Mutating a nanobody against a bacterial 4-hydroxybenzoyl-CoA thioesterase

The nanobody covered a stretch of β-strands and adjoining loops on bacterial 4-hydroxybenzoyl-CoA thioesterase, where exposed nonpolar side chains lay among charged ones. All structures described here, and every gain, loss or lack of change, were estimated by computation rather than measured.

Target sequence: MKIVHHANYVRYLELARVAWMDEHDRPYRAYVAEGLHFATIRVEVDYRRSAAFDDVLEIATWMEWVRGASLRMSYAIHREGEVLAVAATEHAMVDESGRPRRIPKDRRDALATRALSRRQGA

Starting nanobody sequence: QVQLQESGGGLVQPGGSLRLSCAASGDVSSILVMGWYRQSPGKQRELVATIFEGGVTSHVYSVKGRFTISRENAKNAWYLQMNSLKPEDTGVYYCHALLRRGGDSWGQGTQVTVSS

The two are predicted to dock like this:
């Protein structure tokens, strides 16, 4: 995912996650049709270097882990490989009333094959 | 607490190939990003290629199509395959690890000389 530089990277992390899920999972609206949401429960950003305001930046995005009811995404904001910031987000599955729910098993199993813990250590 | 050691540098003719290796020891699981940098005589150290923990790679324009960064998880090793080498690729090549919790680690460098 490419972006023009902005001071607040957090907004772009959400866009990167949705794009990653569209490519590697399913459209977010499919979860909504089942009465499910991914609620963001943690955001971590570590700013390493500054960037110029007119820079075009890329966000490398990958899944670190997926569990029964939650998952963690990792991000690197970079300019042609030069890391400007690293980030992570965690999300819990909830229903429309905000009560915790399990990620559907077929989706959880599919996501696990793409997560770092499965790809690196299995 | 990650230690990096480069190898594979040397003297090569223009058009030739080399494969640089970066072996990591210590807390290897803490490595978020590995990069290869080079420092040409009289110039600042510059990024050449990057591989992120998730497997995505990036190469600077001047080496795209000629250099490829890769990883071999079983050996805790990263590589830079350098093909179609040019005299301007001459320099000291360093591997660099950016760590998940902050901080970084550098290797000692390996000399690459491309001589006509």
């Amino acid at each position: 995912m490419k972006i023009v530089h902005h001071a607040n990277y957090v907004r772009y992390l959400e866009l990167a996650r949705v794009a990653w899920m569209d490519e590697h999972d399913r459209p977010y609206r499919a979860y909504v049709a089942e009465g499910l949401h991914f609620a963001t429960i943690r955001v971590e950003v570590d700013y390493r270097r500054s960037a110029a305001f007119d820079d075009v930046l890329e966000i490398a995005t990958w899944m670190e882990w997926v569990r029964g009811a939650s998952l963690r995404m990792s991000y690197a904001i970079h300019r042609e490989g030069e890391v400007l910031a690293v980030a992570a987000t965690e999300h819990a599955m909830v229903d429309e009333s905000g009560r915790p729910r399990r990620i559907p098993k077929d989706r959880r199993d599919a996501l696990a094959t793409r997560a770092l813990s499965r790809r690196q250590g299995a | 607490q990650v230690q990096l050691q480069e190898s594979g540098g040397g003297l090569v003719q223009p058009g030739g190939s080399l494969r640089l290796s970066c072996a990591a020891s210590g807390d290897v699981s803490s490595i978020l990003v590995m990069g290869w940098y080079r420092q040409s005589p009289g110039k600042q150290r510059e990024l050449v290629a990057t591989i992120f923990e998730g497997g995505v790679t990036s190469h600077v324009y001047s080496v795209k199509g000629r250099f490829t960064i890769s990883r071999e998880n079983a050996k805790n090793a990263w590589y830079l395959q350098m093909n179609s080498l040019k005299p301007e690729d001459t320099g000291v090549y360093y591997c660099h690890a950016l760590l998940r919790r902050g901080g970084d680690s550098w290797g000692q460098g390996t000399q690459v000389t491309v001589s006509s």

At the start, binder Leu32 and Val33, in the first binding loop (CDR1), rested on target Trp62, Val83 and Val86. Binder Phe52, in CDR2, lay against target Ala60, Trp62, Ala76 and His78, while the CDR3 backbone hydrogen-bonded to target Arg48. Numbering is sequential along each chain, not by an antibody scheme. Each candidate was made from, and compared with, the current lead.

L32K+V33W ranked worse and was discarded. The candidate could not be placed reliably on the target. Burying a charge or adding a bulky ring may have spoiled the fit of CDR1 to target Trp62, Val83 and Val86.

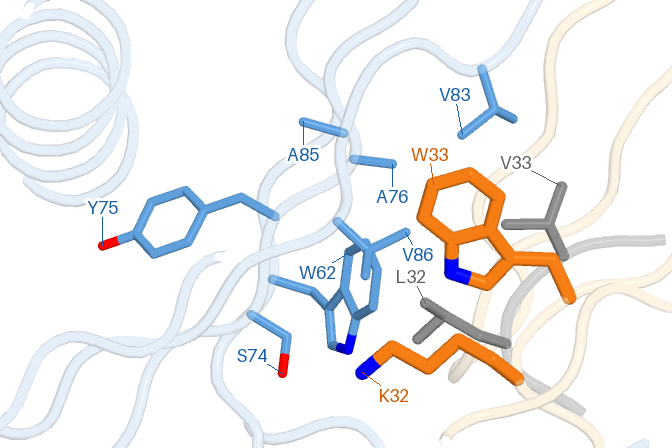
L32K+V33W is shown near target Trp62, Val83 and Val86, with old side chains gray, new ones orange and target residues blue. The close-ups each come from a single predicted structure, whose polar contacts are dashed; the discussion ignores those that don't recur across predictions.

S29F was predicted to bind better and became the current lead. The CDR1 serine had made no lasting contact, whereas phenylalanine lay against target Arg118. An aromatic ring can cover an arginine's long side chain, which may account for the gain.

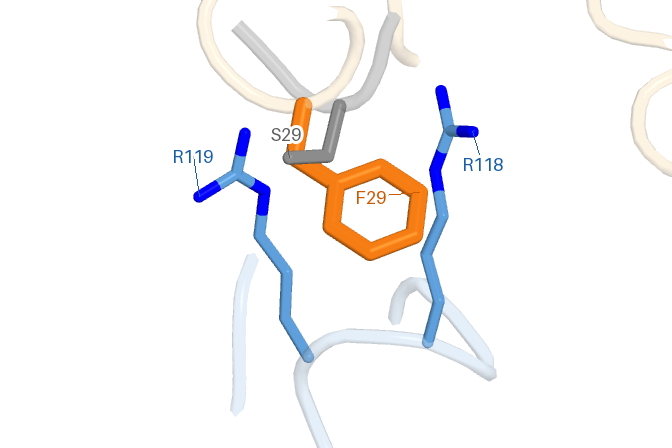
S29F is shown beside target Arg118 and Arg119.

The calculation favored E53G+S58Y, and both CDR2 mutations were kept. Binder Tyr58 settled against target Glu80 and Gly81, which serine had only grazed, while Gly53 gave up most of the glutamate's contact with target Trp62 and Leu116. Binder Phe29 and Thr50 also lost packing, and binder Arg100 moved away from the like-charged target Arg119. Better loop coverage or removal of an acid from nonpolar surroundings could have helped.

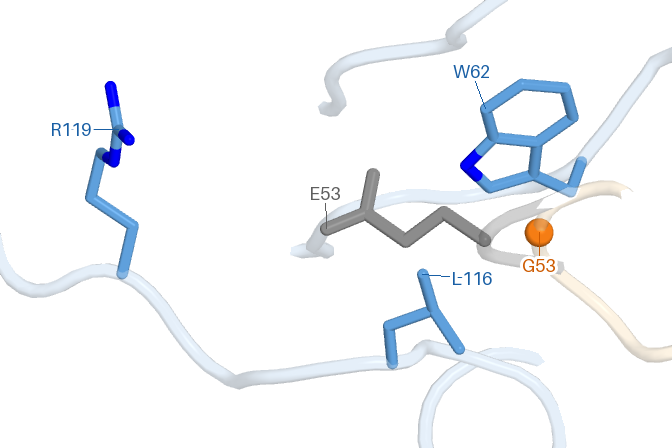
E53G is shown with target Trp62, Leu116 and Arg119.

L32V+L98D was predicted to be advantageous and was carried forward. In CDR3, Asp98 formed a salt bridge with target Arg48, which leucine had simply leaned on, and stayed against target Val83. The nanobody shifted, with its Val32 reaching target Trp62 as well as Val86, and its Phe29 meeting target Arg119. Charge pairing was a plausible benefit, but could not be separated from the new seating.

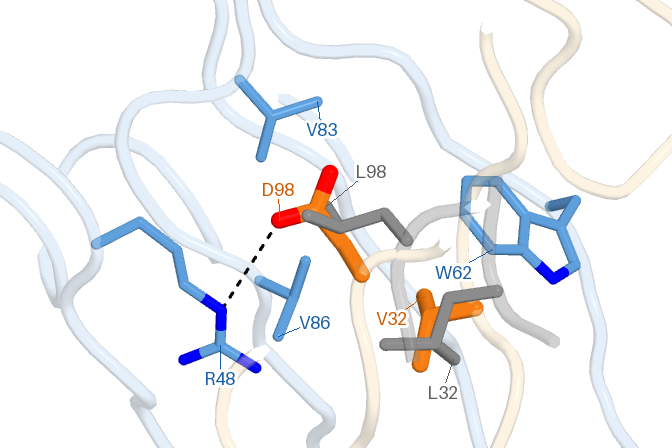
L32V+L98D is shown with target Arg48, Trp62, Val83 and Val86.

S30R+F52Y ranked about the same and was not adopted. Binder position 30 made no stable contact with either side chain. Tyr52 kept the phenylalanine's contacts, added target Trp62, and hydrogen-bonded to target His78 and the Gly81 backbone, yet these additions brought no net predicted gain.

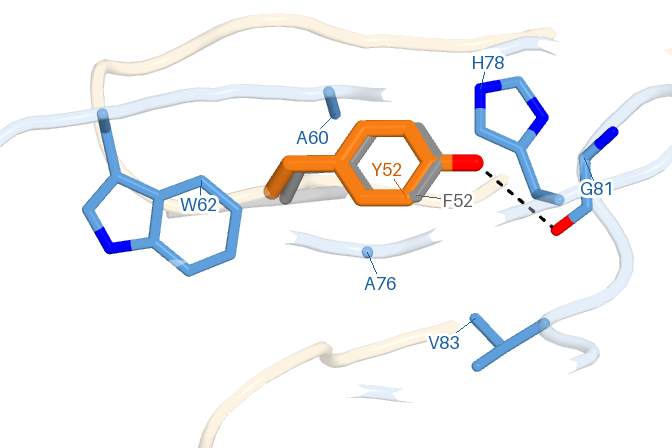
F52Y is shown among target Ala60, Trp62, Ala76, His78 and Gly81.

F52Y+V56D+G103Y ranked better and became the current lead. Binder Tyr52 again reached target Trp62 and hydrogen-bonded to target His78. Binder position 56 still had no regular partner, and Tyr103 kept the backbone hydrogen bond that glycine had made to target Arg48. Elsewhere, binder Arg100 gained a hydrogen bond to the backbone of target Ala87. Replacing a flexible glycine may have steadied CDR3, although no mutation was isolated.

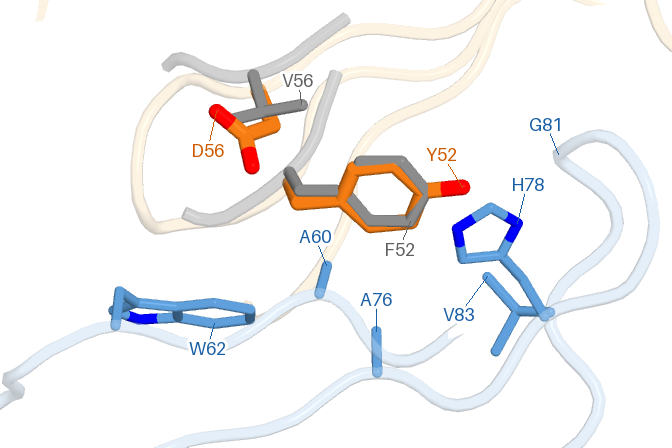
F52Y and V56D are shown with target Ala60, Trp62, Ala76 and His78.

V33I+Y52F was predicted to be tolerated, without improvement, so the current lead stood. Binder Ile33 reached target Ala76 as well as Val83, while binder Asp98 lost its contact with that valine. Phe52 covered the same patch as tyrosine without bonding to target His78, suggesting that the ring mattered more than its hydroxyl.

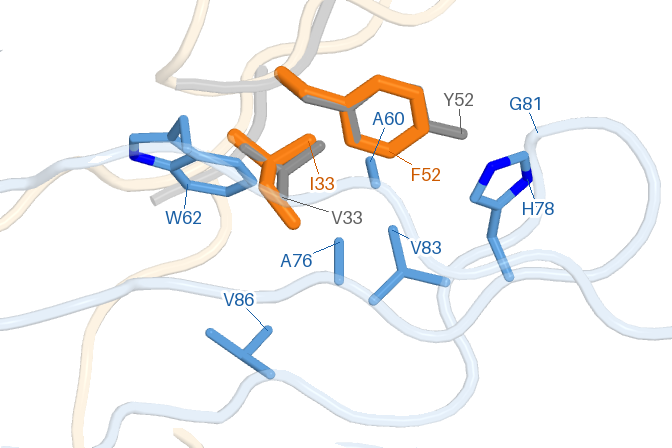
V33I+Y52F is shown with target Trp62, Ala76, His78 and Val83.

V33I+Y103D was disfavored by the calculation. Binder Ile33 again reached target Ala76, but Asp103 lost the backbone hydrogen bond to target Arg48. Binder Arg100 also lost its bonds to target Ser74 and Ala87, and binder Val32 left target Trp62. Since V33I had been tolerated in the preceding pair, disturbance of CDR3 by the aspartate seemed the likelier cause.

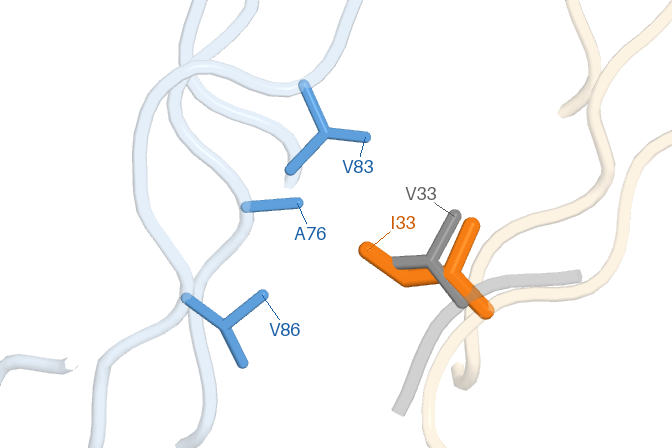
V33I is shown beside target Ala76, Val83 and Val86.

Y52E+Y58L was predicted to bind far worse. No dependable binding arrangement emerged, so only the old contacts offered clues. Both CDR2 rings were gone, one from target Glu80 and Gly81 and the other from the largely nonpolar patch around target Trp62, where a glutamate would probably be costly to bury.

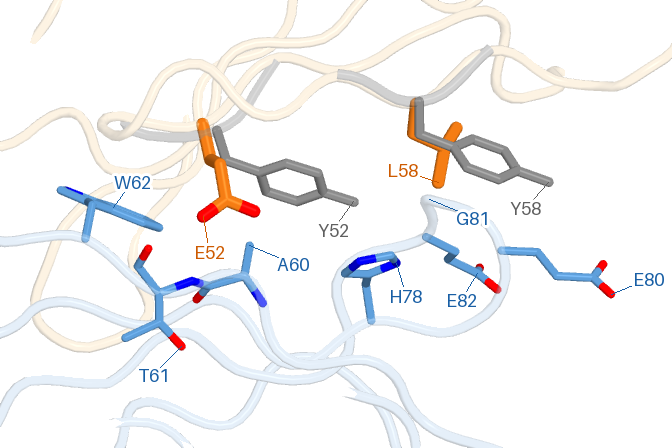
Y52E+Y58L is laid onto the earlier design's pose near target Trp62, His78, Glu80 and Gly81.

R100Q+R101Y+Y103E ranked worse. Binder Arg100 had formed a salt bridge with target Glu64 and hydrogen bonds to target Ser74 and Ala87, whereas glutamine only brushed the surface. Tyr101 traded a backbone bond to target Asp46 for packing and hydrogen bonding with target Glu44. Glu103 lost hold of target Arg48, and binder Val32 slipped off target Trp62. The new contacts apparently could not replace the CDR3 network.

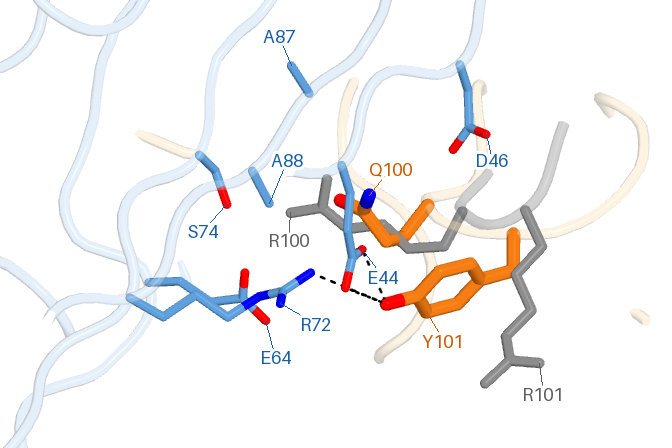
R100Q and R101Y are shown with target Glu44, Asp46, Glu64, Ser74 and Ala87.

G53N+R100N was predicted to be severely damaging. Binder Asn53 fitted against target Trp62 and Leu116, which glycine had hardly reached. Asn100, however, merely skimmed target Asp46 and made none of the arginine's bonds. A short, neutral side chain probably could not serve here, although Asn53 may also have carried a cost.

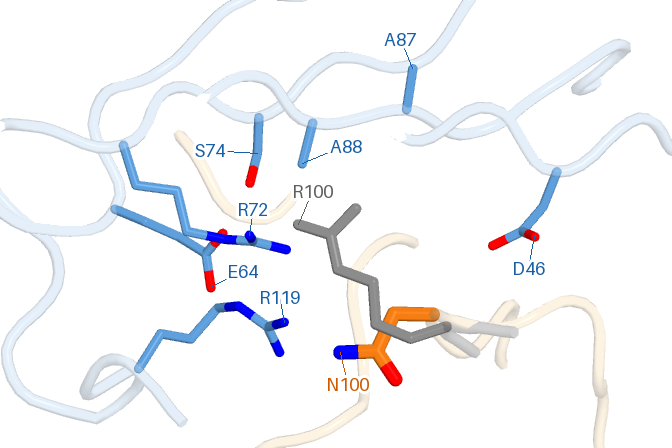
R100N is shown with target Asp46, Glu64, Ser74 and Ala87.

The calculation disfavored F29H+G54Q. Binder Phe29 had rested along target Arg118, Arg119 and Gln120, and histidine held none of these contacts. Gln54 lay against target Trp62, which glycine had only grazed, and hydrogen-bonded to the backbone of target Arg114. Either the lost packing or reduced backbone freedom in CDR2 could have outweighed these additions.

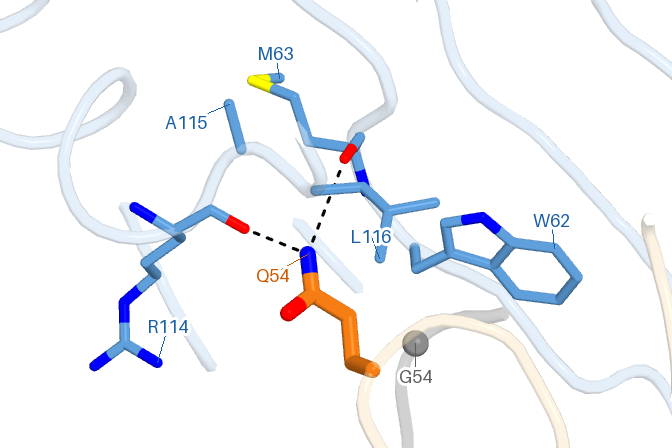
G54Q is shown near target Trp62, Arg114 and Leu116.

V33T+R101K+Y103D was predicted to bind worse. Binder Thr33 stayed against target Val83, but Lys101 and Asp103 lost the backbone hydrogen bonds to target Asp46 and Arg48, respectively. Side-chain mutations can thus remove main-chain bonds, presumably by changing how a loop sits. Once more, an acid at binder position 103 accompanied a decline.

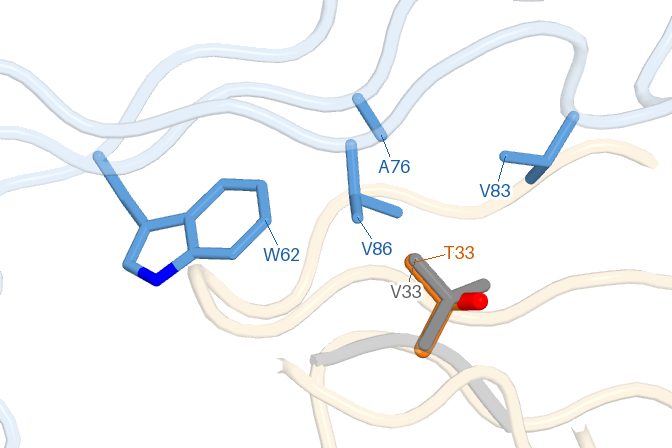
V33T is shown with target Trp62, Ala76, Val83 and Val86.

V32I+Y52D+G53P ranked far worse. Its position on the target was too uncertain to assign contacts. Replacing the central aromatic ring with an acid was again a likely cause, but proline could also have distorted CDR2, and isoleucine could have crowded target Trp62 and Val86.

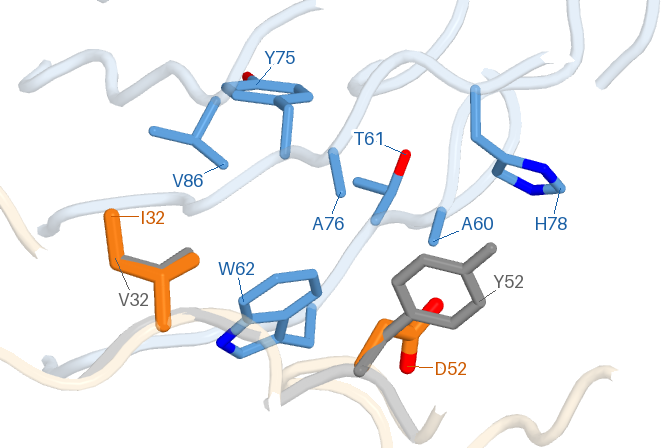
V32I and Y52D are laid onto the earlier design's pose near target Trp62, Ala76, His78 and Val86.

R100Y alone was predicted to be damaging. Tyrosine made only glancing contacts, losing the salt bridge to target Glu64 and the bonds to target Ser74 and Ala87, while binder Arg101 came near the like-charged target Arg42. This single mutation showed the predicted value of binder Arg100, whose bonds apparently outweighed its closeness to target Arg72.

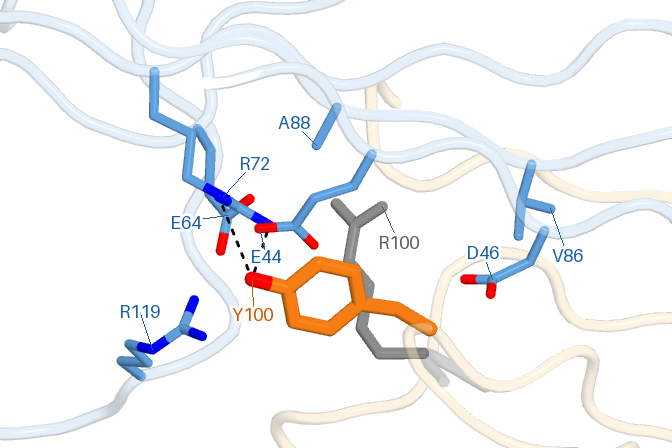
R100Y is shown with target Glu44, Asp46, Glu64 and Arg72.

F29N left the ranking essentially unchanged and was not retained. Asparagine only brushed target Arg119, giving up the ring's packing along target Arg118 to Gln120. The earlier advantage of phenylalanine may therefore have depended on the earlier pose, and G54Q became the more probable liability in F29H+G54Q.

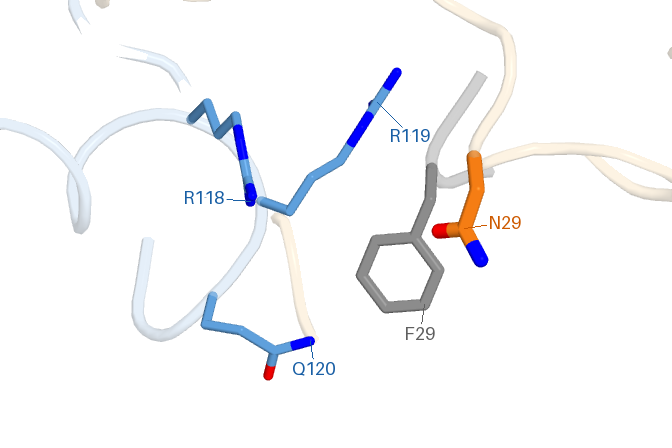
F29N is shown beside target Arg118, Arg119 and Gln120.

Y58N+R100W was strongly disfavored by the calculation. Binder Asn58 still touched target Gly81 but exchanged packing against target Glu80 for a hydrogen bond to its backbone. Trp100 bonded to target Glu44 and spread over target Val86, Ala87 and Ala88. This broad contact apparently did not make up for losing the arginine's bonds together with the Tyr58 ring.

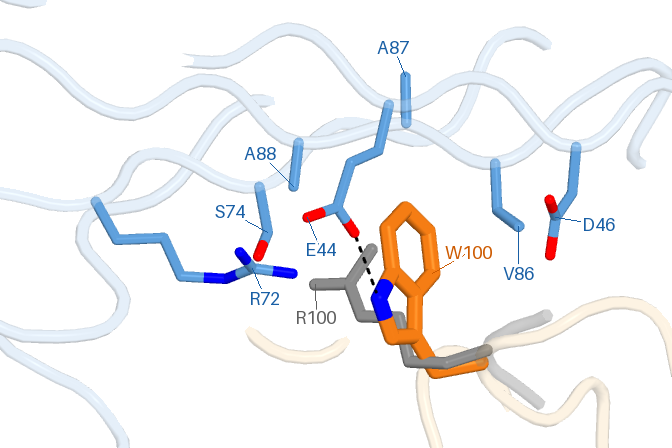
R100W is shown with target Glu44, Val86, Ala87 and Ala88.

D98Q+R101L was predicted to be neutral, leaving the current lead in place. Binder Gln98 replaced the salt bridge to target Arg48 with a hydrogen bond and packing, and Leu101 preserved the backbone bond to target Asp46. Neither charge seemed essential, at least when both were removed together.

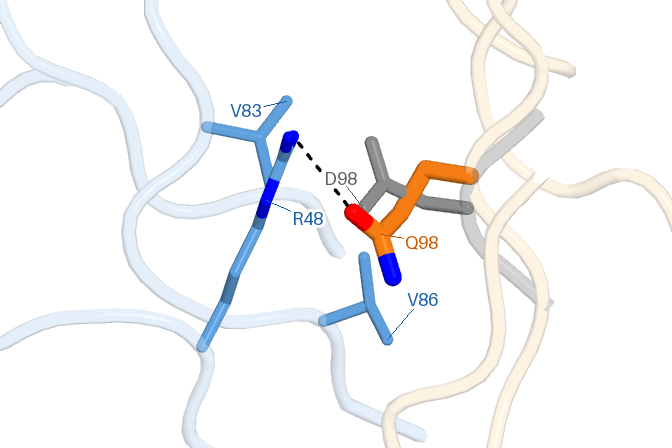
D98Q is shown with target Arg48, Val83 and Val86.

The best design overall carried S29F+L32V+F52Y+E53G+V56D+S58Y+L98D+G103Y. It ranked far better than the starting nanobody, and its interface was predicted with confidence.

Final nanobody sequence: QVQLQESGGGLVQPGGSLRLSCAASGDVFSIVVMGWYRQSPGKQRELVATIYGGGDTYHVYSVKGRFTISRENAKNAWYLQMNSLKPEDTGVYYCHADLRRGYDSWGQGTQVTVSS

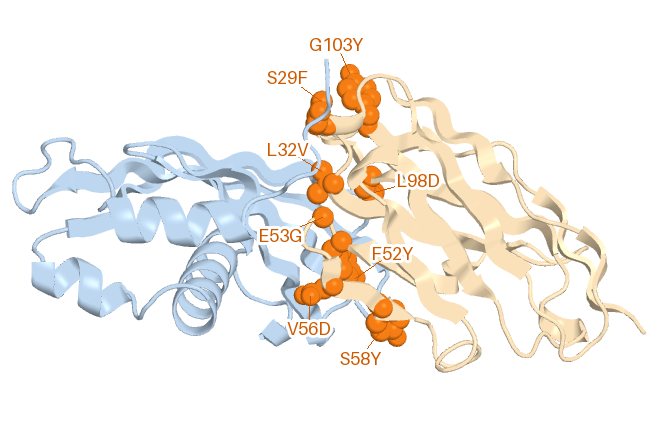
The whole final complex is shown with the target pale blue, the binder pale orange and the side chains that differ from the start as orange spheres.

Taken together, the predictions favored a nonpolar core flanked by a polar CDR3 network. The core called for an aromatic ring at binder position 52, tyrosine or phenylalanine, over target Ala60, Trp62, Ala76 and His78. Beside it, modest aliphatic side chains at binder positions 32 and 33 suited target Trp62, Val83 and Val86. Binder Tyr58, favored together with Gly53, extended coverage to target Glu80 and Gly81.

In CDR3, the clearest preference was for arginine at position 100, reaching target Glu64, Ser74 and the Ala87 backbone. The calculation also favored a polar partner for target Arg48 at binder position 98, aspartate or glutamine, and backbone hydrogen bonds from binder positions 101 to 103 to target Asp46 and Arg48. Binder positions 29 and 101 allowed some variation. The predictions argued against replacing binder Arg100 and, on the evidence of combined mutations only, against acids at positions 52 and 103 or charge and bulk at positions 32 and 33.